# Mutating a minibinder against octopus profilin

The target was profilin from Octopus.

Target sequence: MSWEDWGRCLKETQTGAIAANECGIYSLEGLPWYTSNKQLDSETVKELAKVFSDASVCSVMYRGSKYFKIQIDENMAKFKCSERGLVVGLGNGFILVAETDGPSNPLCNCVVALNHVLQALNNAQIGQ

Starting binder sequence: SESPAERRRRLERNARRYLAPLMRAARSLLAAQGYGPDSPESRRALRKIRDFQTRENRKALAAQ

Predicted starting complex, target first:
């Protein structure tokens, strides 16, 4: 299984626009299934997942920096820390993570790429 | 410069090139969840993803 396939799906939109710098997919318990860079610890993954069930959460510690929630819906959350950005997607039994370190990797494209993957996976009922 | 027809063909190629990586990514997720590559669960899920992406490709081309 090639990690490049997850990279293709999250580092570019389906139309080829540049998206995430780094990305990953984890179980809800924090088990890394794929990471393009250093894996997150399980506590970080669980904190990201909690954002979708606890509306009082307005920030998360991510890779040693505090990221502030700027938008959330049913299954996607957006965060920022200065020019760095983070998009988190909640699937059935998994968490998608896409990060950008600046405007060369636009956060809006990270959202588009992640949303497309999440919709495809949810449509197929993967994670039951 | 790129003609309208050339742009349409480039967009179509990009959309079609996305399918195989998406299918392989989905297969890796299914394997991580304990499903064999030839299991009924994997076959059903991958068929649904192919159908979904085929519809998305048609929508993207129609928007151009």
């Amino acid at each position: 299984m090639s990690w490049e396939d997850w990279g293709r799906c999250l580092k570019e939109t389906q139309t080829g626009a540049i998206a995430a710098n780094e990305c990953g997919i984890y179980s809800l318990e924090g088990l890394p299934w794929y990471t393009s860079n250093k894996q997150l610890d399980s506590e970080t993954v669980k904190e990201l997942a909690k954002v979708f069930s606890d509306a009082s959460v307005c920030s998360v510690m991510y890779r040693g920096s505090k990221y502030f929630k700027i938008q959330i819906d049913e299954n996607m959350a957006k965060f920022k820390c200065s020019e760095r950005g983070l998009v988190v997607g909640l699937g059935n039994g998994f968490i998608l993570v896409a990060e950008t370190d600046g405007p060369s990797n636009p956060l809006c494209n990270c959202v588009v790429a992640l949303n497309h993957v999440l919709q495809a996976l949810n449509n197929a009922q993967i994670g039951q | 410069s790129e003609s309208p027809a050339e742009r349409r063909r480039r967009l179509e190629r990009n959309a079609r090139r996305y399918l195989a990586p998406l299918m392989r990514a989905a297969r890796s997720l299914l394997a991580a969840q304990g499903y064999g590559p030839d299991s009924p669960e994997s076959r059903r899920a991958l068929r649904k993803i192919r159908d979904f992406q085929t519809r998305e490709n048609r929508k993207a081309l129609a928007a151009q």

All structures and binding outcomes here came from computed predictions, not from measurements.

## 1. F52->N

With F52->N in the binder, predicted affinity for the target rose sharply. The phenylalanine, on helix 2, had lain against target H116, Q119, A120 and N123, whereas asparagine hydrogen-bonded to Q119. The binder also shifted, bringing its A15 into a backbone hydrogen bond with target Q14, its Y18 against E12 and its P21 against C9, while giving up some other packing. Removing the ring may therefore have helped by letting helix 1 settle differently. This mutant became the parent sequence.

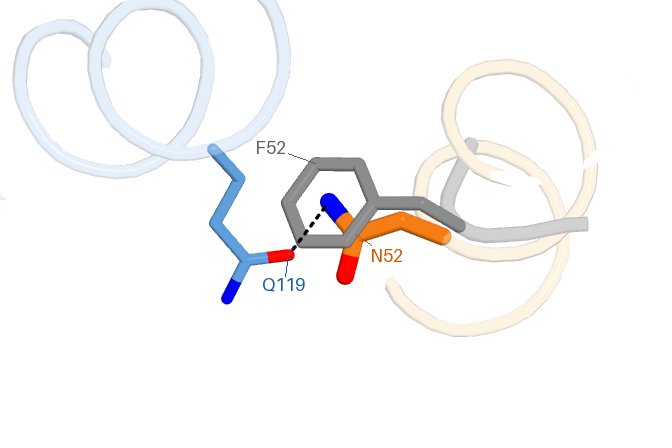
F52->N beside target Q119, with the old binder laid onto the new pose, the old side chain gray, the new one orange and the target blue. In every panel, a dashed line is a polar contact in that particular model; a bond that most other predictions lack is treated as absent in the text.

## 2. Y18->F

The Y18->F mutant showed reduced predicted binding. The parent's tyrosine, on helix 1, hydrogen-bonded to the backbone of target C9 and nestled among C9, E12, T13, Q14 and H116. Phenylalanine stayed against T13, Q14 and H116 but let go of C9 and E12. Since the side chains differ only by a hydroxyl, that group probably anchored the ring.

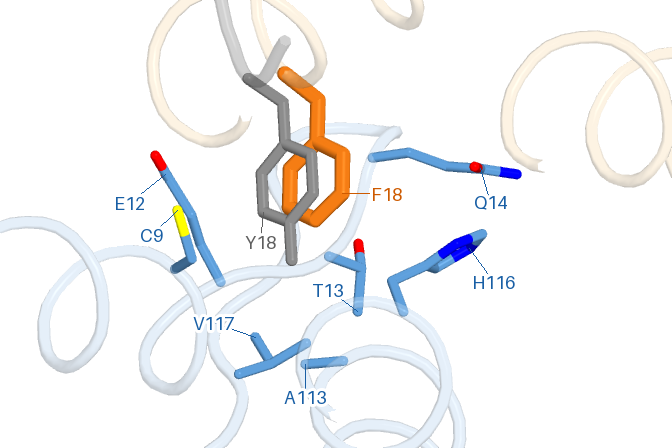
Y18->F among target residues including C9, E12, Q14 and H116.

## 3. E56->I

The prediction for E56->I was weaker binding. Glutamate on helix 2 had only grazed target Q14 and H116. Isoleucine made firmer contact with H116, but binder P21 came away from target C9. A branched hydrocarbon may have suited this fairly polar patch less well, despite the closer packing.

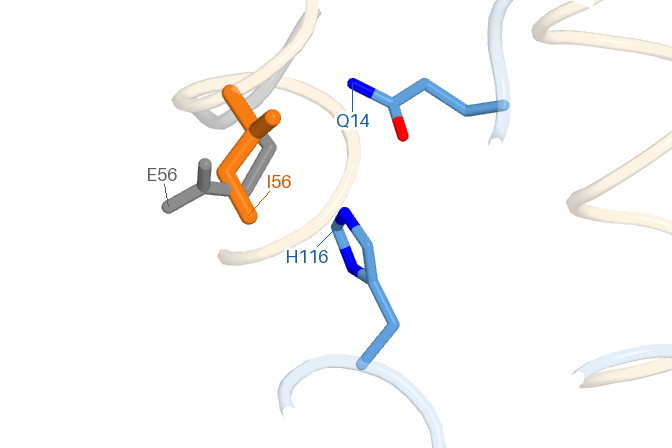
E56->I beside target Q14 and H116.

## 4. Q33->M

Computed affinity following Q33->M turned out much lower. From helix 1, the glutamine had hydrogen-bonded to the target backbone at A124 and I126. Methionine, which has no side-chain amide, leaned on target W33 and I126 instead. Packing changed along the helix too, with binder L22 leaving target A120. The polar bonds seem to have positioned the helix in a way that hydrophobic contact could not.

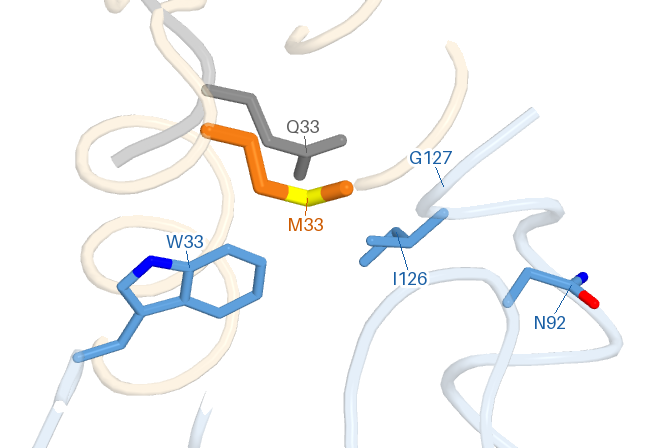
Q33->M near target W33, N92, I126 and G127, with the old binder laid onto the new pose.

## 5. Y18->L

When the binder carried Y18->L, its modelled affinity fell steeply. Leucine still touched target T13 and Q14, but lost the hydrogen bond to C9 and the packing against C9, E12 and H116. The penalty was larger than with phenylalanine, suggesting that the ring's reach toward H116 mattered alongside the hydroxyl.

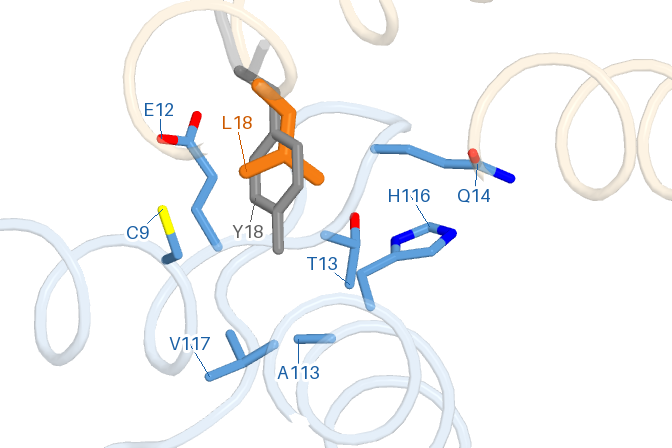
Y18->L among target residues including C9, T13, Q14 and H116.

## 6. L30->F

The L30->F mutant showed greatly reduced binding in the prediction. Leucine and phenylalanine both rested against target A124 and I126 from helix 1, and binder Q33 even gained contacts with target Q125 and G127. The contacts did not explain the loss, although a rigid ring may have fitted awkwardly here.

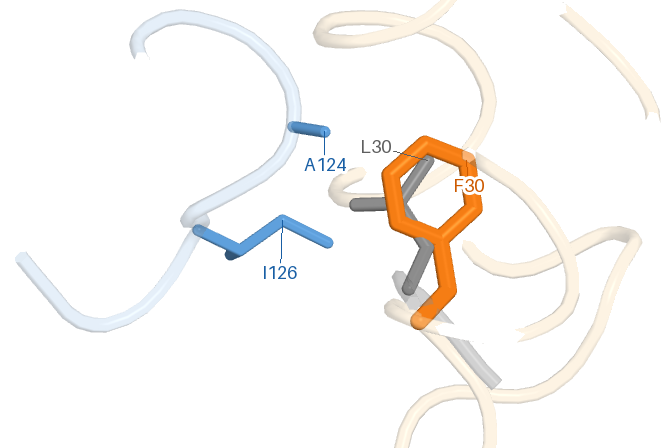
L30->F beside target A124 and I126.

## 7. L30->Y

The expectation for L30->Y was much weaker binding. The mutant could not be placed reliably on the target, so nothing could be said of what replaced leucine's contacts with target A124 and I126. Together with the phenylalanine result, this suggested a site better suited to an aliphatic side chain than an aromatic one.

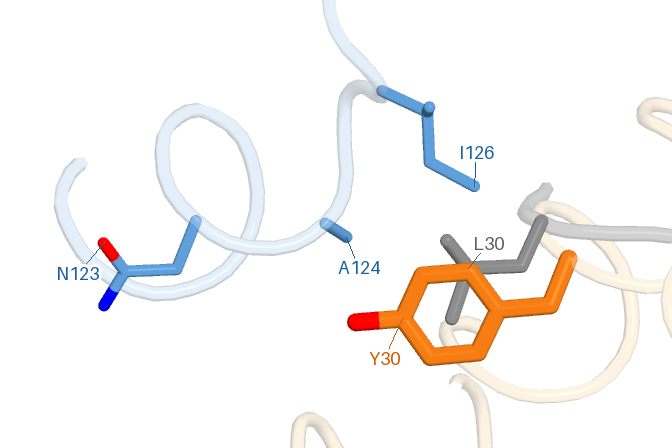
L30->Y with target N123, A124 and I126.

## 8. Y18->R

Predicted affinity after Y18->R came out far lower. Arginine kept a hydrogen bond to the backbone of target C9 and added bonds to the E12 backbone and to H116. However, the pose moved, separating binder L22 from target W6, breaking the bond from binder A15 to target Q14, and putting binder R17 near the similarly charged target R8. The added hydrogen bonds apparently did not repay that rearrangement.

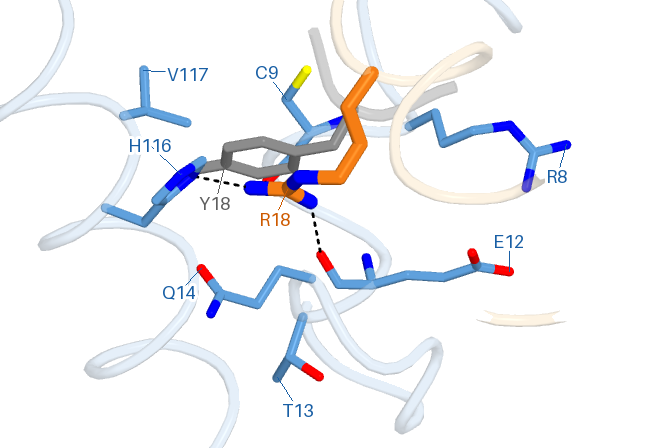
Y18->R near target R8, C9, E12 and H116, with the old binder laid onto the new pose.

## 9. A25->L

With A25->L in the binder, computed affinity dropped sharply. The small alanine on helix 1 had sat against target D5 and W6, whereas leucine only brushed target I25 and V117 in a displaced pose. Binder L29 found new partners, but binder A15, Y18 and L22 all lost contacts. There was probably too little room for leucine in the parent's arrangement.

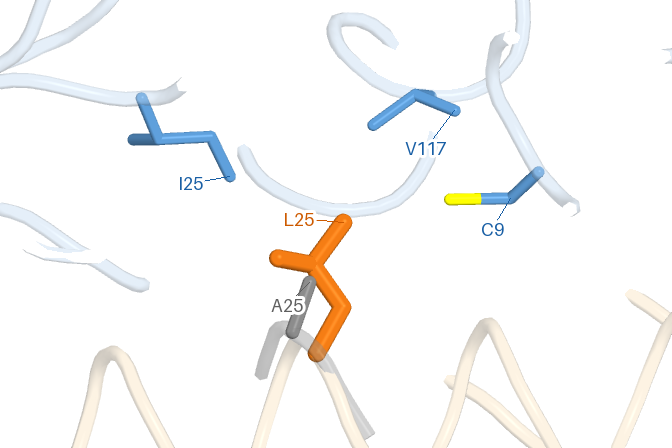
A25->L near target C9, I25 and V117, with the old binder laid onto the new pose.

## 10. N14->E

The N14->E mutant showed much poorer modelled binding. Asparagine on helix 1 had touched target T15 and hydrogen-bonded to its backbone. Glutamate kept the contact without the bond, plausibly because a carboxylate cannot donate a hydrogen bond as an amide can. Binder L11 and A15 also lost their hold on the same target loop.

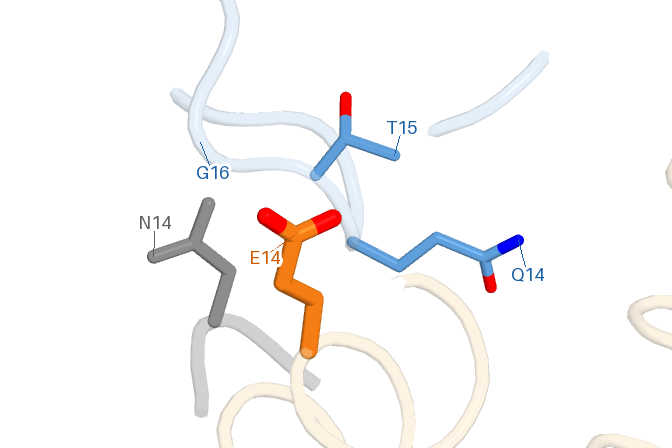
N14->E beside target Q14, T15 and G16.

## 11. A26->K

A26->K was predicted to weaken binding severely. The parent's alanine, on helix 1, touched target W6, and the mutant gave no trustworthy bound structure. I suspect that a long, charged side chain was hard to accommodate where a methyl group had met the tryptophan.

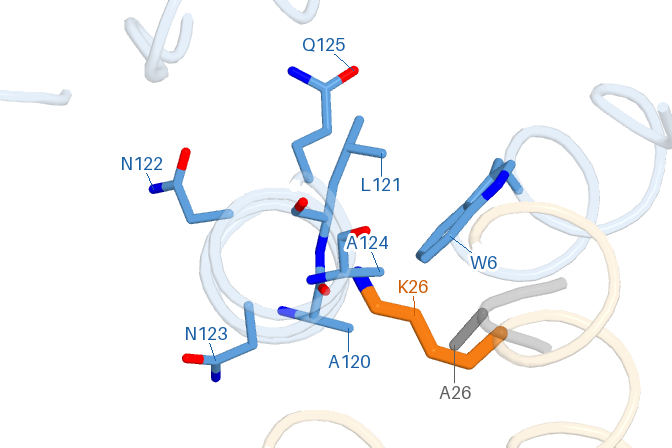
A26->K laid onto the parent's pose, near target residues including W6, A120, L121 and A124.

## 12. A25->Y

Modelled affinity following A25->Y proved far lower. Alanine's close fit against target D5 and W6 gave way to a complex too uncertain to interpret. As with leucine, the likeliest problem was bulk at a point where the binder and target helices came close together.

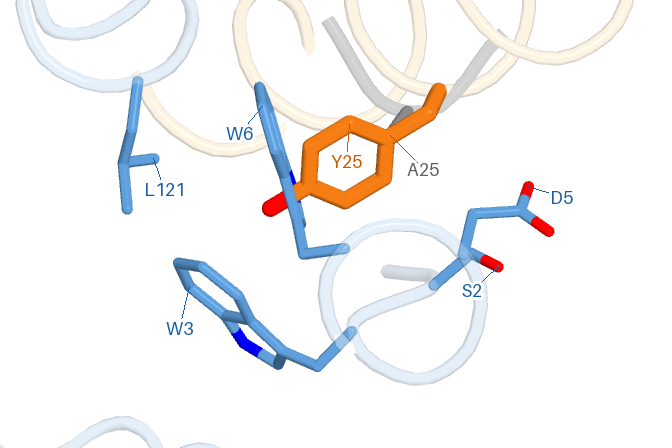
A25->Y laid onto the parent's pose, near target S2, W3, D5, W6 and L121.

## 13. R24->A

When the binder carried R24->A, its predicted affinity fell. Arginine on helix 1 had formed a salt bridge with target D5 while lying near the positive target R8. Alanine made no lasting contact, and binder P21 lost touch with target C9. The salt bridge appeared to be worth more than any relief from repulsion.

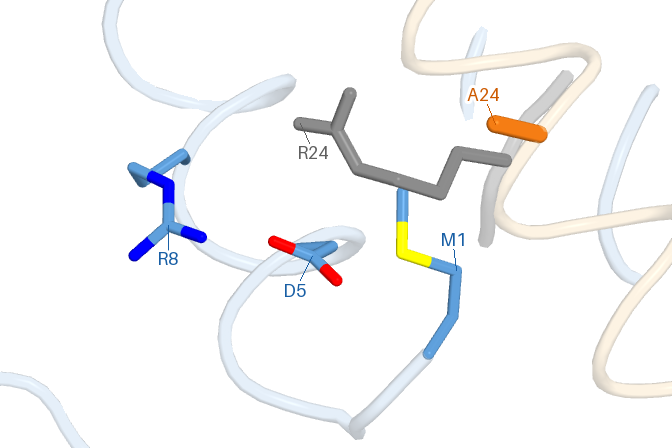
R24->A with target M1, D5 and R8.

## 14. E41->F

The E41->F mutant showed a large loss of computed binding. Glutamate on helix 2 had rested against target I126, a hydrophobic neighbor that might seem a good partner for phenylalanine. Yet no dependable placement emerged for the mutant, which left the cause unresolved.

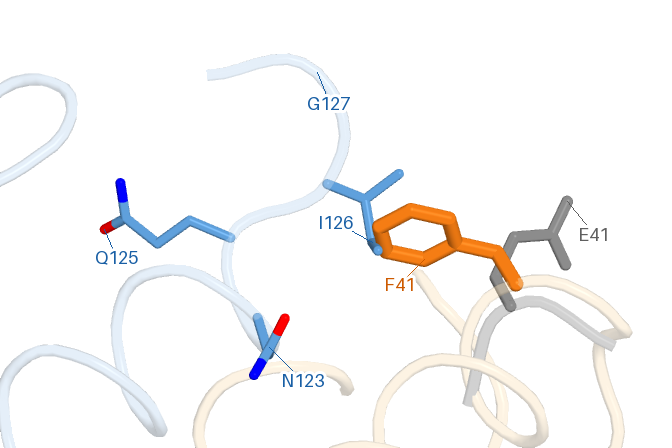
E41->F laid onto the parent's pose, near target N123, Q125, I126 and G127.

## 15. Y18->T

The prediction for Y18->T was far weaker binding. The mutant's position on the target was uncertain, so any explanation rests on chemistry. Threonine has a hydroxyl, but it was probably too short to reach the backbone of target C9 or to cover the surface between E12 and H116 as tyrosine had.

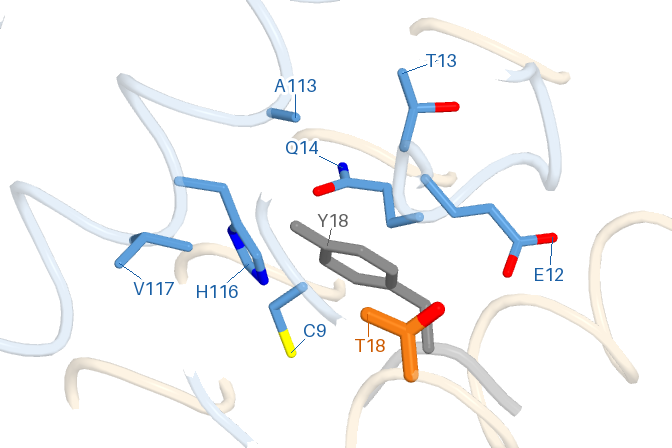
Y18->T with target residues including C9, E12, Q14 and H116.

## 16. R24->Q

Expected affinity after R24->Q turned out lower. Glutamine lost the salt bridge to target D5 and found no stable partner, and binder P21 again parted from target C9. A neutral polar side chain thus behaved much like alanine, pointing to arginine's charge, and perhaps its reach, as the useful feature.

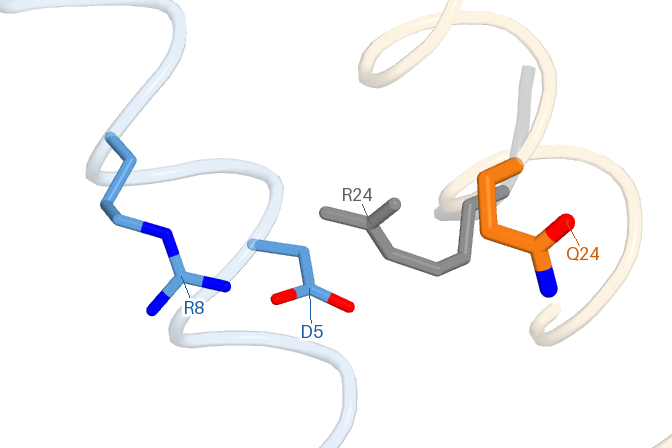
R24->Q with target D5 and R8.

## 17. A15->V

With A15->V in the binder, modelled affinity rose. Valine on helix 1 preserved alanine's backbone-to-backbone hydrogen bond with target Q14 and added packing against that residue. Binder A60 also reached Q14, while binder Q53 met target H116 and binder Y18 hydrogen-bonded to it, giving up E12. The modest extra bulk seems to have tightened the fit around the target loop. This mutant, carrying F52->N/A15->V, became the parent sequence.

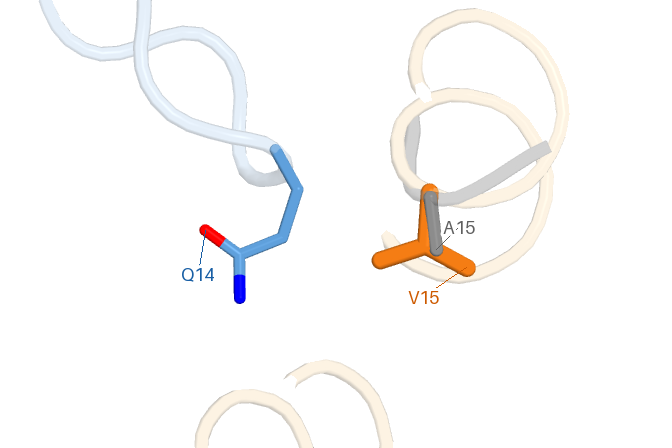
A15->V beside target Q14.

## 18. A25->L

The A25->L mutant of the new parent sequence showed greatly reduced predicted binding. Leucine exchanged alanine's contacts with target D5 and W6 for target I25, and the binder moved again. Binder V15 lost its bond and packing with target Q14, and binder Y18 its bond to H116. Valine at position 15 had evidently not made bulk at 25 tolerable.

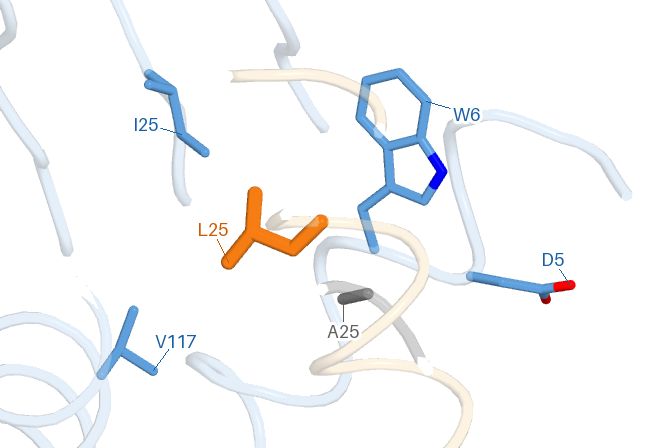
A25->L with target D5, W6, I25 and V117.

## 19. P21->T

P21->T was predicted to strengthen binding. Threonine lay against target D5 and C9 just as proline had, and binder Y18 lost its hydrogen bond to target H116, so the contacts did not account for the gain. One possibility is that helix 1 benefited from the backbone NH that proline lacks. The mutation was kept.

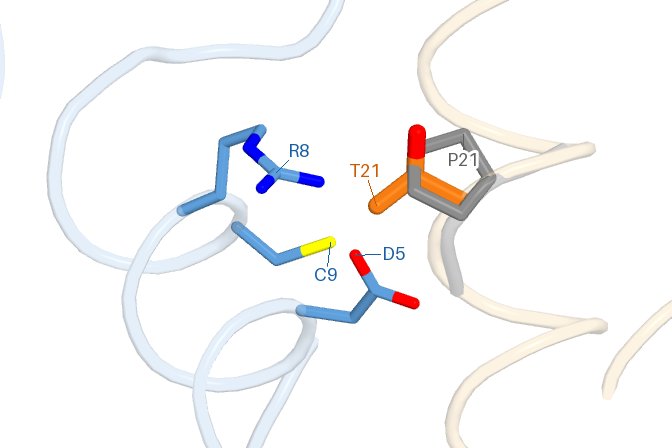
P21->T beside target D5, R8 and C9.

## The resulting design

The best design carried A15->V/P21->T/F52->N. It was predicted to bind far better than the starting sequence, and its interface was modelled with confidence.

Final binder sequence: SESPAERRRRLERNVRRYLATLMRAARSLLAAQGYGPDSPESRRALRKIRDNQTRENRKALAAQ

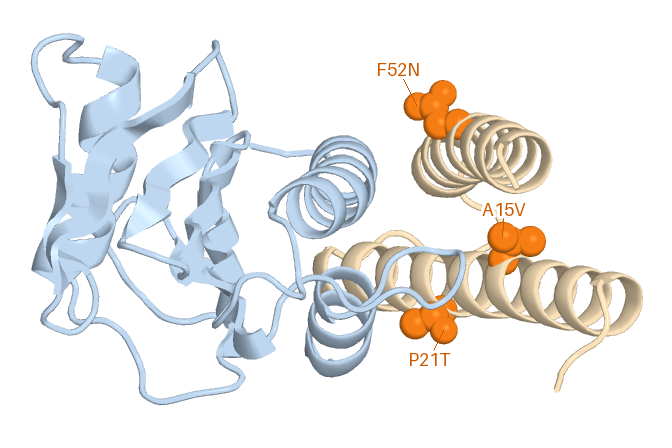
The whole final complex, with the target pale blue, the binder pale orange and the side chains from A15->V/P21->T/F52->N as orange spheres.

## What this target wants from a binder

The predictions favored an interface carried mainly by helix 1, with polar side chains that reached the target's backbone. Binder N14 bonded to target T15, binder Y18 to target C9, and binder Q33 to target A124 and I126. The amides at 14 and 33 were preferred over the replacements tried, and tyrosine at 18 beat every alternative, apparently because it supplied both a ring and a hydroxyl. Arginine at 24 was favored opposite target D5.

Between those anchors, the predictions favored side chains sized to the available space: valine at 15 against target Q14, alanines at 25 and 26 against target W6, and leucine at 30 against target A124 and I126. Threonine was preferred to proline at 21. Binder L22 and L29 supplied further hydrophobic contact, although neither was mutated. On helix 2, asparagine was strongly preferred to phenylalanine at 52. It had no steady target contact in the final complex, so losing the ring may have mattered more than gaining the amide.

The changes to avoid, on these predictions, were bulk at 25, lysine at 26, aromatic rings at 30 or 41, isoleucine at 56, a neutral residue at 24, and loss of the hydrogen bonds to the target's backbone. Extra local contacts were no guarantee of better predicted binding, particularly when they came at the expense of contacts elsewhere along helix 1.